# Minibinder mutations against a CBS domain-containing protein

The target is a CBS domain-containing protein, and the sequence used here may represent only one domain of it. Its binding site combines nonpolar and polar side chains from helices and neighbouring loops. The binder is a helical miniprotein of 82 residues. All structures and effects on binding described here come from computational prediction, and none has been measured in the laboratory.

Target sequence: MGEALISDLILTDEHTTVGVDDSIVEGTKRLIDMPGGVLIVLDESENVKGVMGTHQILKAVAQGMDLSSATCGEAMELDVLQVKLSEKIADVLPIINERKPQAVVAVDDDGVFSGYFSPNDYRQAMSRLDNMPAIRSLDE

Starting binder sequence: SEAEQEALKLAIKLLIRMFERMLEENGGDEFEFDEEEAEAMREFFKNFGENEDFDEAYEAFRQGNLRDFLEALRKLLERLEQ

Structure prediction before any mutation:
């Protein structure tokens, strides 16, 4: 359990990707097809630049942005923690709890986007680690 | 404008889909937004506060009742598509 790596997780659901220059309308349409998910905003090299969810879209509409021309890069959330597939889950979870990032994404050793670590993944990982006394600092 | 109307309808559709999933997963009558989500919701509804359907949706949101909010959003979308 303590040796489990980020790469051992299934990180393929609850998200889709868009480019930095994609319109917010296009991003919104993709989220409608995947309720509860997020958009991972990537540059041309598939490096993560940010994420977009429902509240970024709500703010854009409320602020009167022209969503047909405004880009995902202009509206995206920047507070994204990147973790490597080779890192241990037990090492990552305390960092997430301390920093409280808006989103967590997995990358390979070259920094290329490799998966989305959702709040559901966090809850499942935390449930599994409750049986490991060394990780129970959250209880205290 | 037509672009603004499309964007508004899409945003409401997105909210409907999000809360439909939440209802299916929790079955609960109450929900919580974090502070940033709550602020975005308040700003969204205040910009349209002269519309009765928006006022109804905003009140359901304030009360935190998941089913009522979802019903109000569906009514709002139906009105906007007329």
């Amino acid at each position: 359990m303590g040796e489990a790596l980020i790469s051992d997780l299934i990180l393929t659901d609850e998200h889709t990707t868009v480019g930095v220059d994609d319109s917010i309308v296009e991003g919104t349409k993709r989220l409608i097809d995947m309720p509860g998910g997020v958009l991972i905003v990537l540059d041309e090299s598939e490096n993560v630049k940010g994420v977009m969810g429902t509240h970024q879209i709500l703010k854009a509409v409320a602020q009167g942005m022209d969503l047909s021309s405004a880009t995902c890069g202009e509206a995206m959330e920047l507070d994204v923690l990147q973790v490597k597939l080779s890192e241990k889950i037990a090492d990552v979870l305390p960092i997430i709890n301390e920093r409280k990032p808006q989103a967590v994404v997995a990358v390979d050793d070259d920094g290329v986007f490799s998966g989305y670590f959702s709040p559901n993944d966090y809850r499942q990982a935390m449930s599994r680690l409750d049986n490991m006394p060394a990780i129970r600092s959250l209880d205290e | 404008s037509e672009a603004e109307q499309e964007a508004l309808k899409l945003a409401i559709k997105l909210l409907i889909r999000m809360f439909e999933r939440m209802l299916e997963e929790n079955g609960g009558d109450e929900f919580e937004f974090d502070e940033e989500e709550a602020e975005a919701m308040r700003e969204f509804f205040k910009n349209f506060g002269e519309n009765e359907d928006f006022d109804e949706a905003y009140e359901a949101f304030r009360q935190g009742n998941l089913r009522d909010f979802l019903e109000a959003l569906r009514k709002l979308l139906e009105r906007l598509e007329q």

In the starting model, the binder's first helix places L10 against target K29 and L14 among target T28, L31, I32, T54 and I57. Binder R17 and R21 form hydrogen bonds to the backbone of target I32 and P35, respectively. From the second helix, binder M41 and F44 meet target L58. Each round mutates the running best, initially this design, and is compared with it. Mutations always refer to the binder.

Round 1. L10M+E37S+M41K is predicted to bind far more weakly and is discarded. Binder L10 in the first helix originally touches target K29, while E37 and M41 in the second touch target H55 and L58. The variant cannot be placed with confidence. A charged lysine beside a leucine is a plausible liability, but the mutations cannot be judged separately.

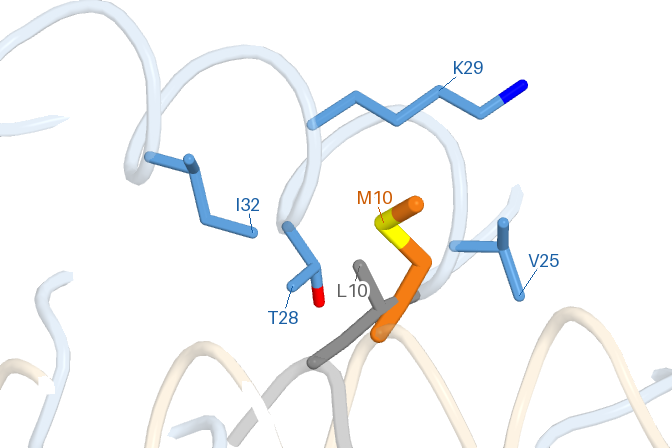
L10M near target V25, T28, K29 and I32, with the old side chain in gray, the new one in orange and target residues in blue. In every panel, a dashed line is a polar contact in that particular model; only those that persist from model to model count as bonds in the text.

Round 2. E37D leaves predicted affinity essentially unchanged and is not adopted. Aspartate keeps the negative charge but is shorter, and it only grazes target H55, where glutamate rested. That contact appears to contribute little.

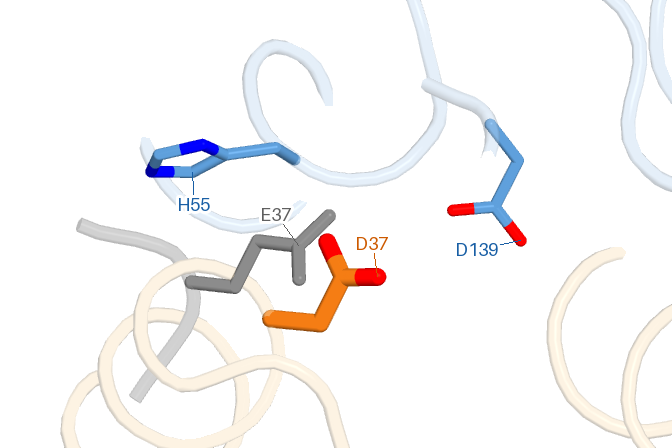
E37D with target H55 and D139.

Round 3. N47V+F48Y is predicted to bind more tightly and becomes the running best. In the loop after the second helix, valine gives up asparagine's hydrogen bond to the backbone of target A62 but stays against that residue. Tyrosine reaches target V61, whereas phenylalanine had no lasting target contact. Elsewhere, binder E36 gains a hydrogen bond to target Q102, and binder L10 leaves target K29. Better nonpolar contact may outweigh the lost bond, though neither mutation is tested alone.

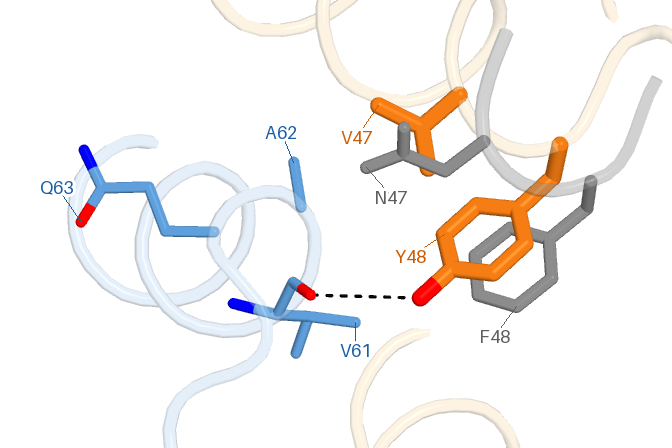
N47V+F48Y beside target V61, A62 and Q63.

Round 4. With L10A+G28P, predicted affinity is much lower, and the pair is rejected. Binder L10 now lies against target V25, T28 and I32, while G28 occupies a loop without steady target contact. No reliable binding geometry emerges for the variant. Alanine could leave the nonpolar patch uncovered, and proline could strain the loop.

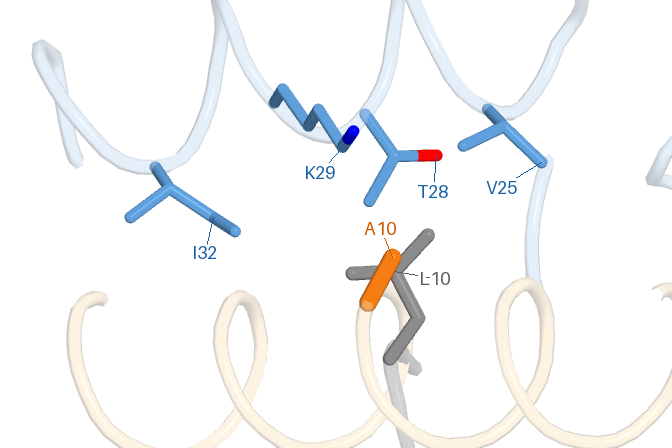
L10A with target V25, T28, K29 and I32.

Round 5. R17K+R21L is predicted to destabilize the complex severely and is dropped. Both arginines, on the first helix, touch target P35 and donate hydrogen bonds to the target backbone, R17 at I32 and R21 at P35. The variant's placement is uncertain. Lysine keeps a charged donor, whereas leucine has none, which makes R21L the likelier cause without establishing it.

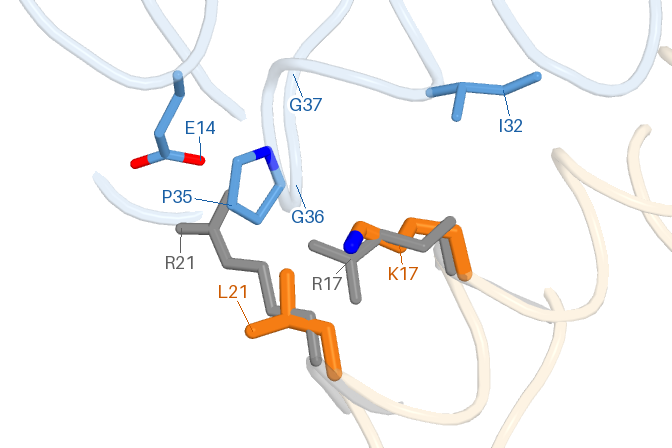
R17K+R21L near target E14, I32, P35 and G36.

Round 6. A40S+F44Y is predicted to bind much more weakly and is not kept. On the second helix, binder A40 adjoins target H55, and F44 covers target L58 and V61. The variant yields no dependable complex. Each mutation adds a hydroxyl group, which can be costly to bury without a hydrogen-bonding partner.

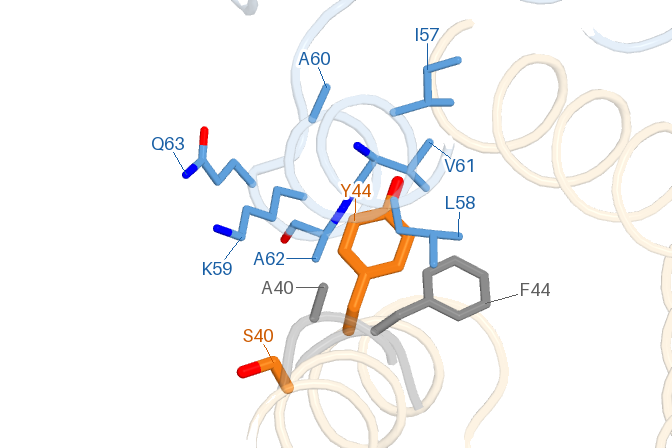
A40S+F44Y near target L58, K59, V61 and A62, with the variant overlaid on the earlier design's pose.

Round 7. L10F alone lowers predicted affinity sharply, so leucine stays. Leucine fits against target V25, T28 and I32, but the phenylalanine variant has no trustworthy placement. Since both side chains are hydrophobic, the patch probably selects for size and shape as well.

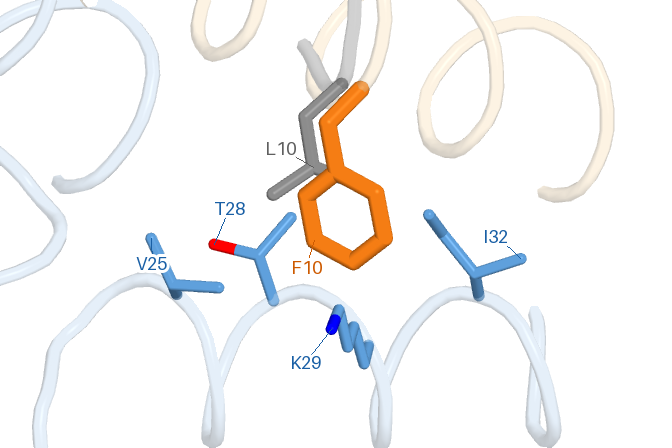
L10F near target V25, T28, K29 and I32, with the variant superimposed on the earlier design's pose.

Round 8. For E36Y+E37Q+A40V, predicted affinity is lower, and the set is discarded. Tyrosine rests on target H55, removing both binder E36's hydrogen bond to target Q102 and its unfavorable proximity to target E77. Glutamine loses E37's faint contact with target H55, while valine extends alanine's reach from target H55 to L58. Elsewhere, binder L14 loses target T28, M41 loses target L58, and F44 loses target V61. The added bulk may together displace the main hydrophobic contacts, but no single mutation can be blamed.

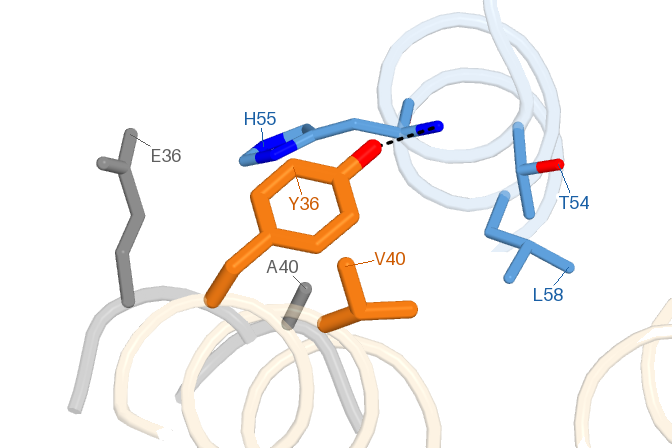
E36Y and A40V near target T54, H55 and L58, with the old binder overlaid on the new pose.

Round 9. L10A+F69Y is predicted to bind far more weakly and is rejected. Binder F69, in the fourth helix, has no persistent target contact, whereas L10 covers target V25, T28 and I32. The variant's position on the target is unresolved. Sharing L10A with round 4 points toward the shortened side chain, although F69Y could also disturb the binder's fold.

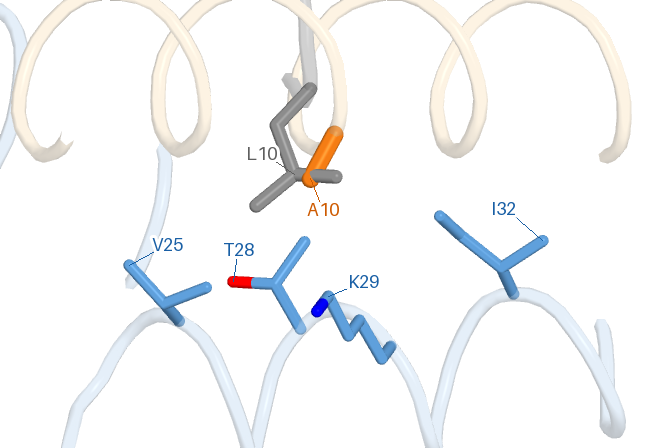
L10A beside target V25, T28, K29 and I32.

Round 10. L14I is predicted to destabilize the complex and is not retained. Leucine on the first helix spans target T28, L31, I32, T54 and I57, while isoleucine reaches only L31 and I32. Binder F44 also loses target L58. The isomers are equal in size, so branching nearer the backbone probably fits this pocket less well.

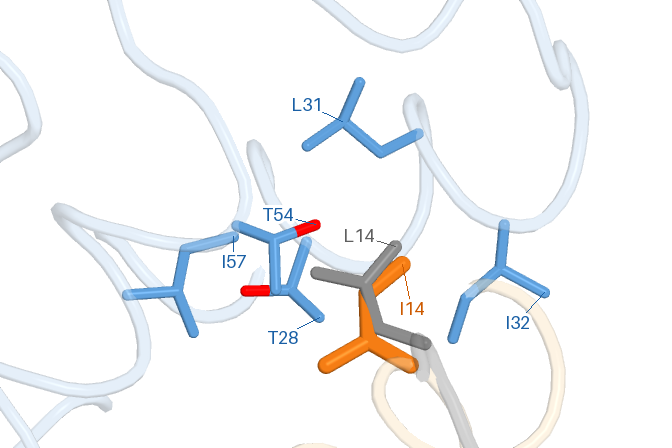
L14I among target T28, L31, I32, T54 and I57.

Round 11. N51D raises predicted affinity and is carried forward. Neither asparagine nor aspartate at this loop position makes steady contact with the target, and binder Y48 loses target V61. The contacts do not explain the gain.

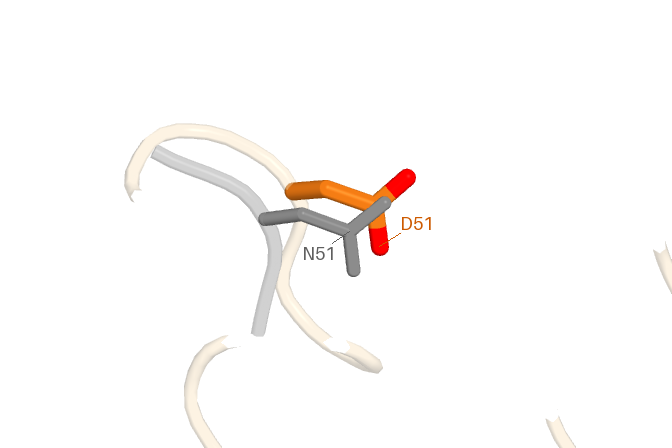
N51D, with no target residue close enough to be drawn.

Round 12. F44H is predicted to bind much more weakly, so phenylalanine remains. Its ring lies over target L58 and V61, while the histidine variant cannot be positioned reliably. Together with round 6, this suggests that these aliphatic side chains prefer a ring without polar atoms.

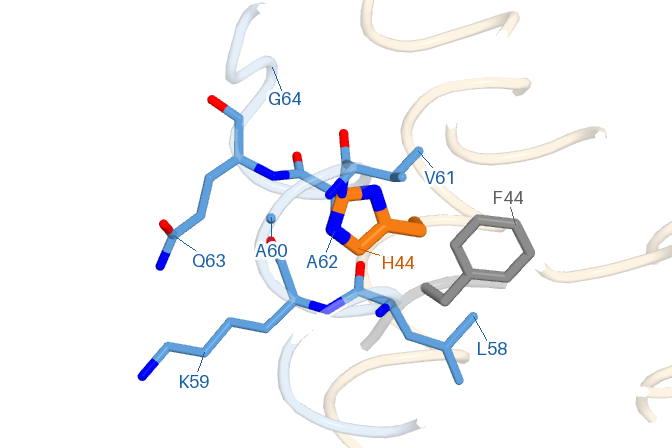
F44H near target L58, V61 and A62, with the variant overlaid on the earlier design's pose.

Round 13. Predicted affinity is far lower with R17Y, which is discarded. In the running best, binder R17 lies along target P35, and the tyrosine variant gives no convincing complex. A rigid ring may fit poorly beside this target loop, and it also removes a positive charge.

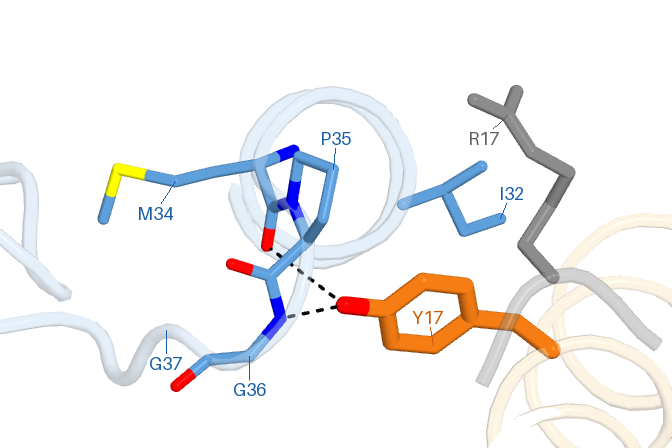
R17Y near target I32, M34, P35 and G36.

Round 14. F54M is predicted to stabilize the complex and joins the running best. This position in the third helix has no sustained target contact before or after mutation. Flexible methionine might adjust the binder's internal packing, but the interface offers no direct explanation.

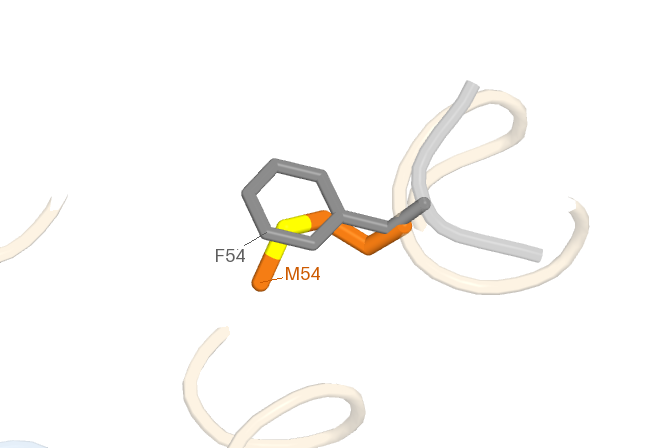
F54M, with no target residue near enough to be shown.

Round 15. V47F is predicted to bind more weakly, and valine is kept. Both side chains touch target A62 from the loop. Binder R17 gains contact with target I32 and binder Y48 with target V61, so the contacts do not account for the decline. Additional contacts alone evidently do not ensure a better prediction.

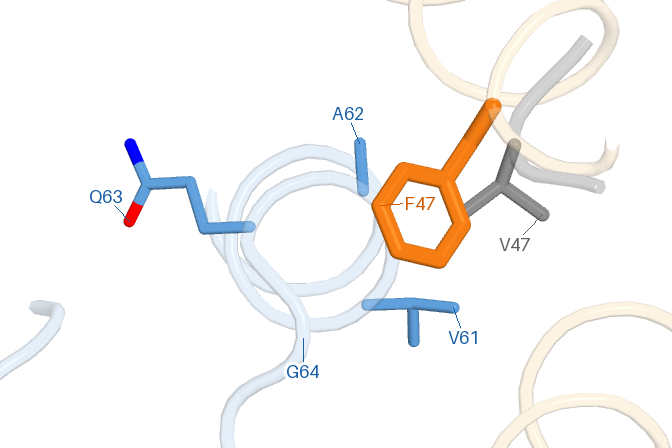
V47F beside target V61, A62, Q63 and G64.

Round 16. R17F is predicted to destabilize the complex greatly and is rejected. Arginine here touches target P35 and donates a hydrogen bond to the backbone of target I32, which a phenylalanine side chain cannot do. The variant's binding mode is uncertain. The similar result with tyrosine suggests a need for flexibility, positive charge or both.

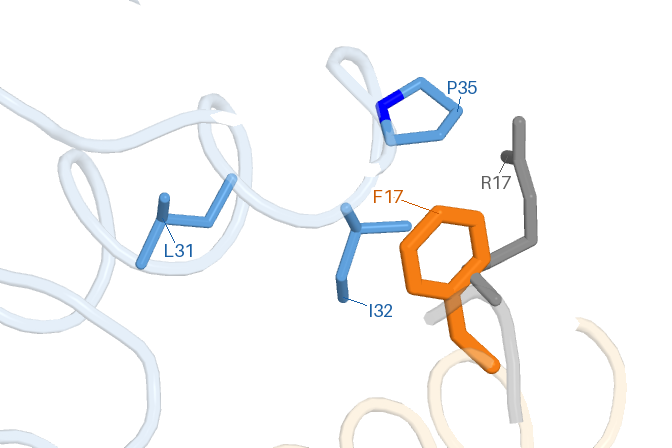
R17F with target L31, I32 and P35.

Round 17. With M41H, predicted affinity is lower, so methionine stays. Histidine preserves this second-helix contact with target L58, and binder Y48 regains target V61. A polar ring probably complements leucine less well than methionine does, consistent with the lysine-containing variant of round 1.

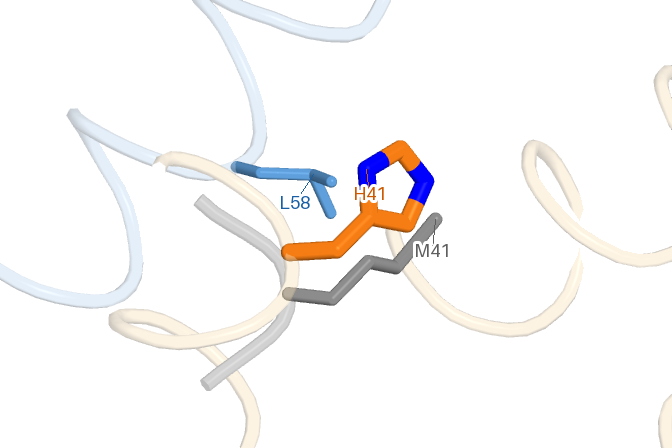
M41H beside target L58.

Round 18. R17K+M18Q+A40V is predicted to bind more tightly and becomes the running best. Lysine stays against target P35 but loses arginine's hydrogen bond to the backbone of target I32. On the same helix, glutamine keeps methionine's contact with target T54 and adds a hydrogen bond to it. Valine settles against target H55, L58 and K59, where alanine only brushed H55 and L58. Binder R21 also gains target G36. The new bond and fuller packing may both help, but their shares are unknown. R17K and A40V appeared in unfavorable combinations in rounds 5 and 8, so their effects there may reflect their partners.

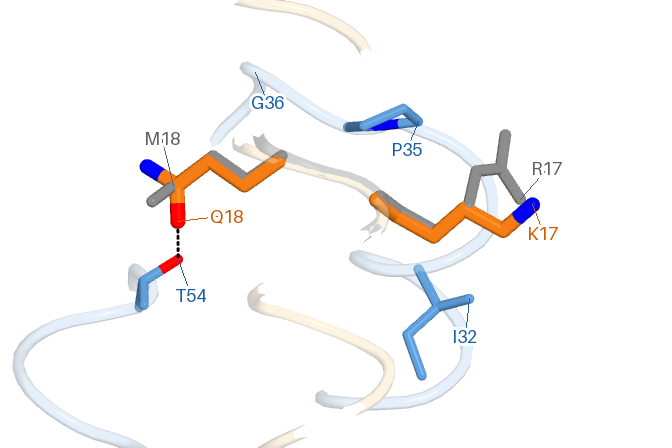
R17K and M18Q near target I32, P35, G36 and T54.

Round 19. L10A+K13E is predicted to bind far more weakly and is discarded. Leucine covers target V25, T28, K29 and I32, while alanine retains only T28. Nearby on the first helix, glutamate rests against target I32, which lysine scarcely reached, and binder L14 loses target I57. Lost packing at position 10 would fit the earlier L10A variants, although the charge reversal may contribute.

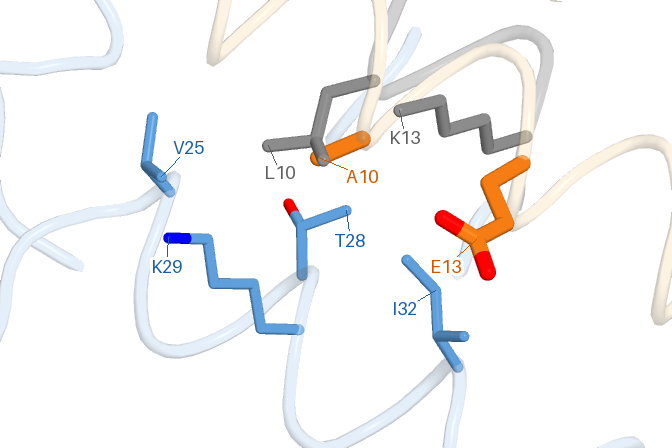
L10A+K13E near target V25, T28, K29 and I32.

The overall best design is that of round 18, which carries R17K+M18Q+A40V+N47V+F48Y+N51D+F54M. It is predicted to bind far more tightly than the starting design, and its interface is modelled with confidence.

Final binder sequence: SEAEQEALKLAIKLLIKQFERMLEENGGDEFEFDEEEAEVMREFFKVYGEDEDMDEAYEAFRQGNLRDFLEALRKLLERLEQ

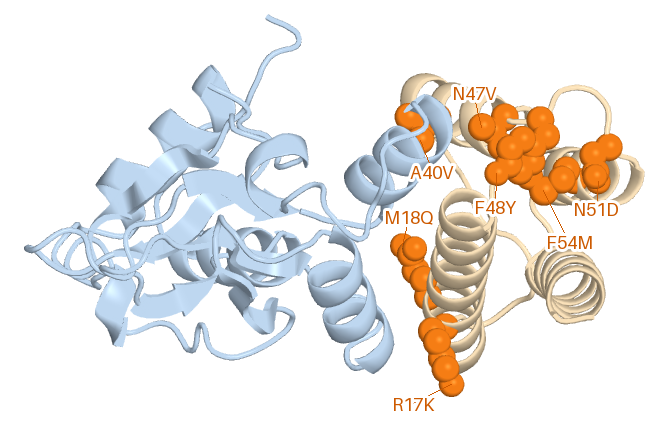
The whole final complex, with the target in pale blue, the binder in pale orange and side chains that differ from the start as orange spheres.

For this target, the predictions favor a closely fitted hydrophobic center. Binder positions 10 and 14 suit leucine, the first against target V25, T28, K29 and I32, and the second in the pocket formed by target T28, L31, I32, T54 and I57. Target L58 is best covered by nonpolar side chains: binder L15, M41 and F44, with F44 also reaching target V61. Compact valines serve at binder position 40, beside target H55, L58 and K59, and at position 47, beside target A62.

Around this center, the predictions favor flexible polar side chains: lysine or arginine at binder position 17 along target P35, arginine at 21 bonding to that proline's backbone, and glutamine at 18 bonding to target T54. Support for V40, K17, Q18 and R21 comes from combined mutations. Binder D51 and M54 are also favored, despite making no steady target contact. The changes to avoid are a ring or, probably, a much smaller side chain at binder position 10, isoleucine at 14, aromatics at 17, polar side chains at 41 or 44, and a bulky ring at 47.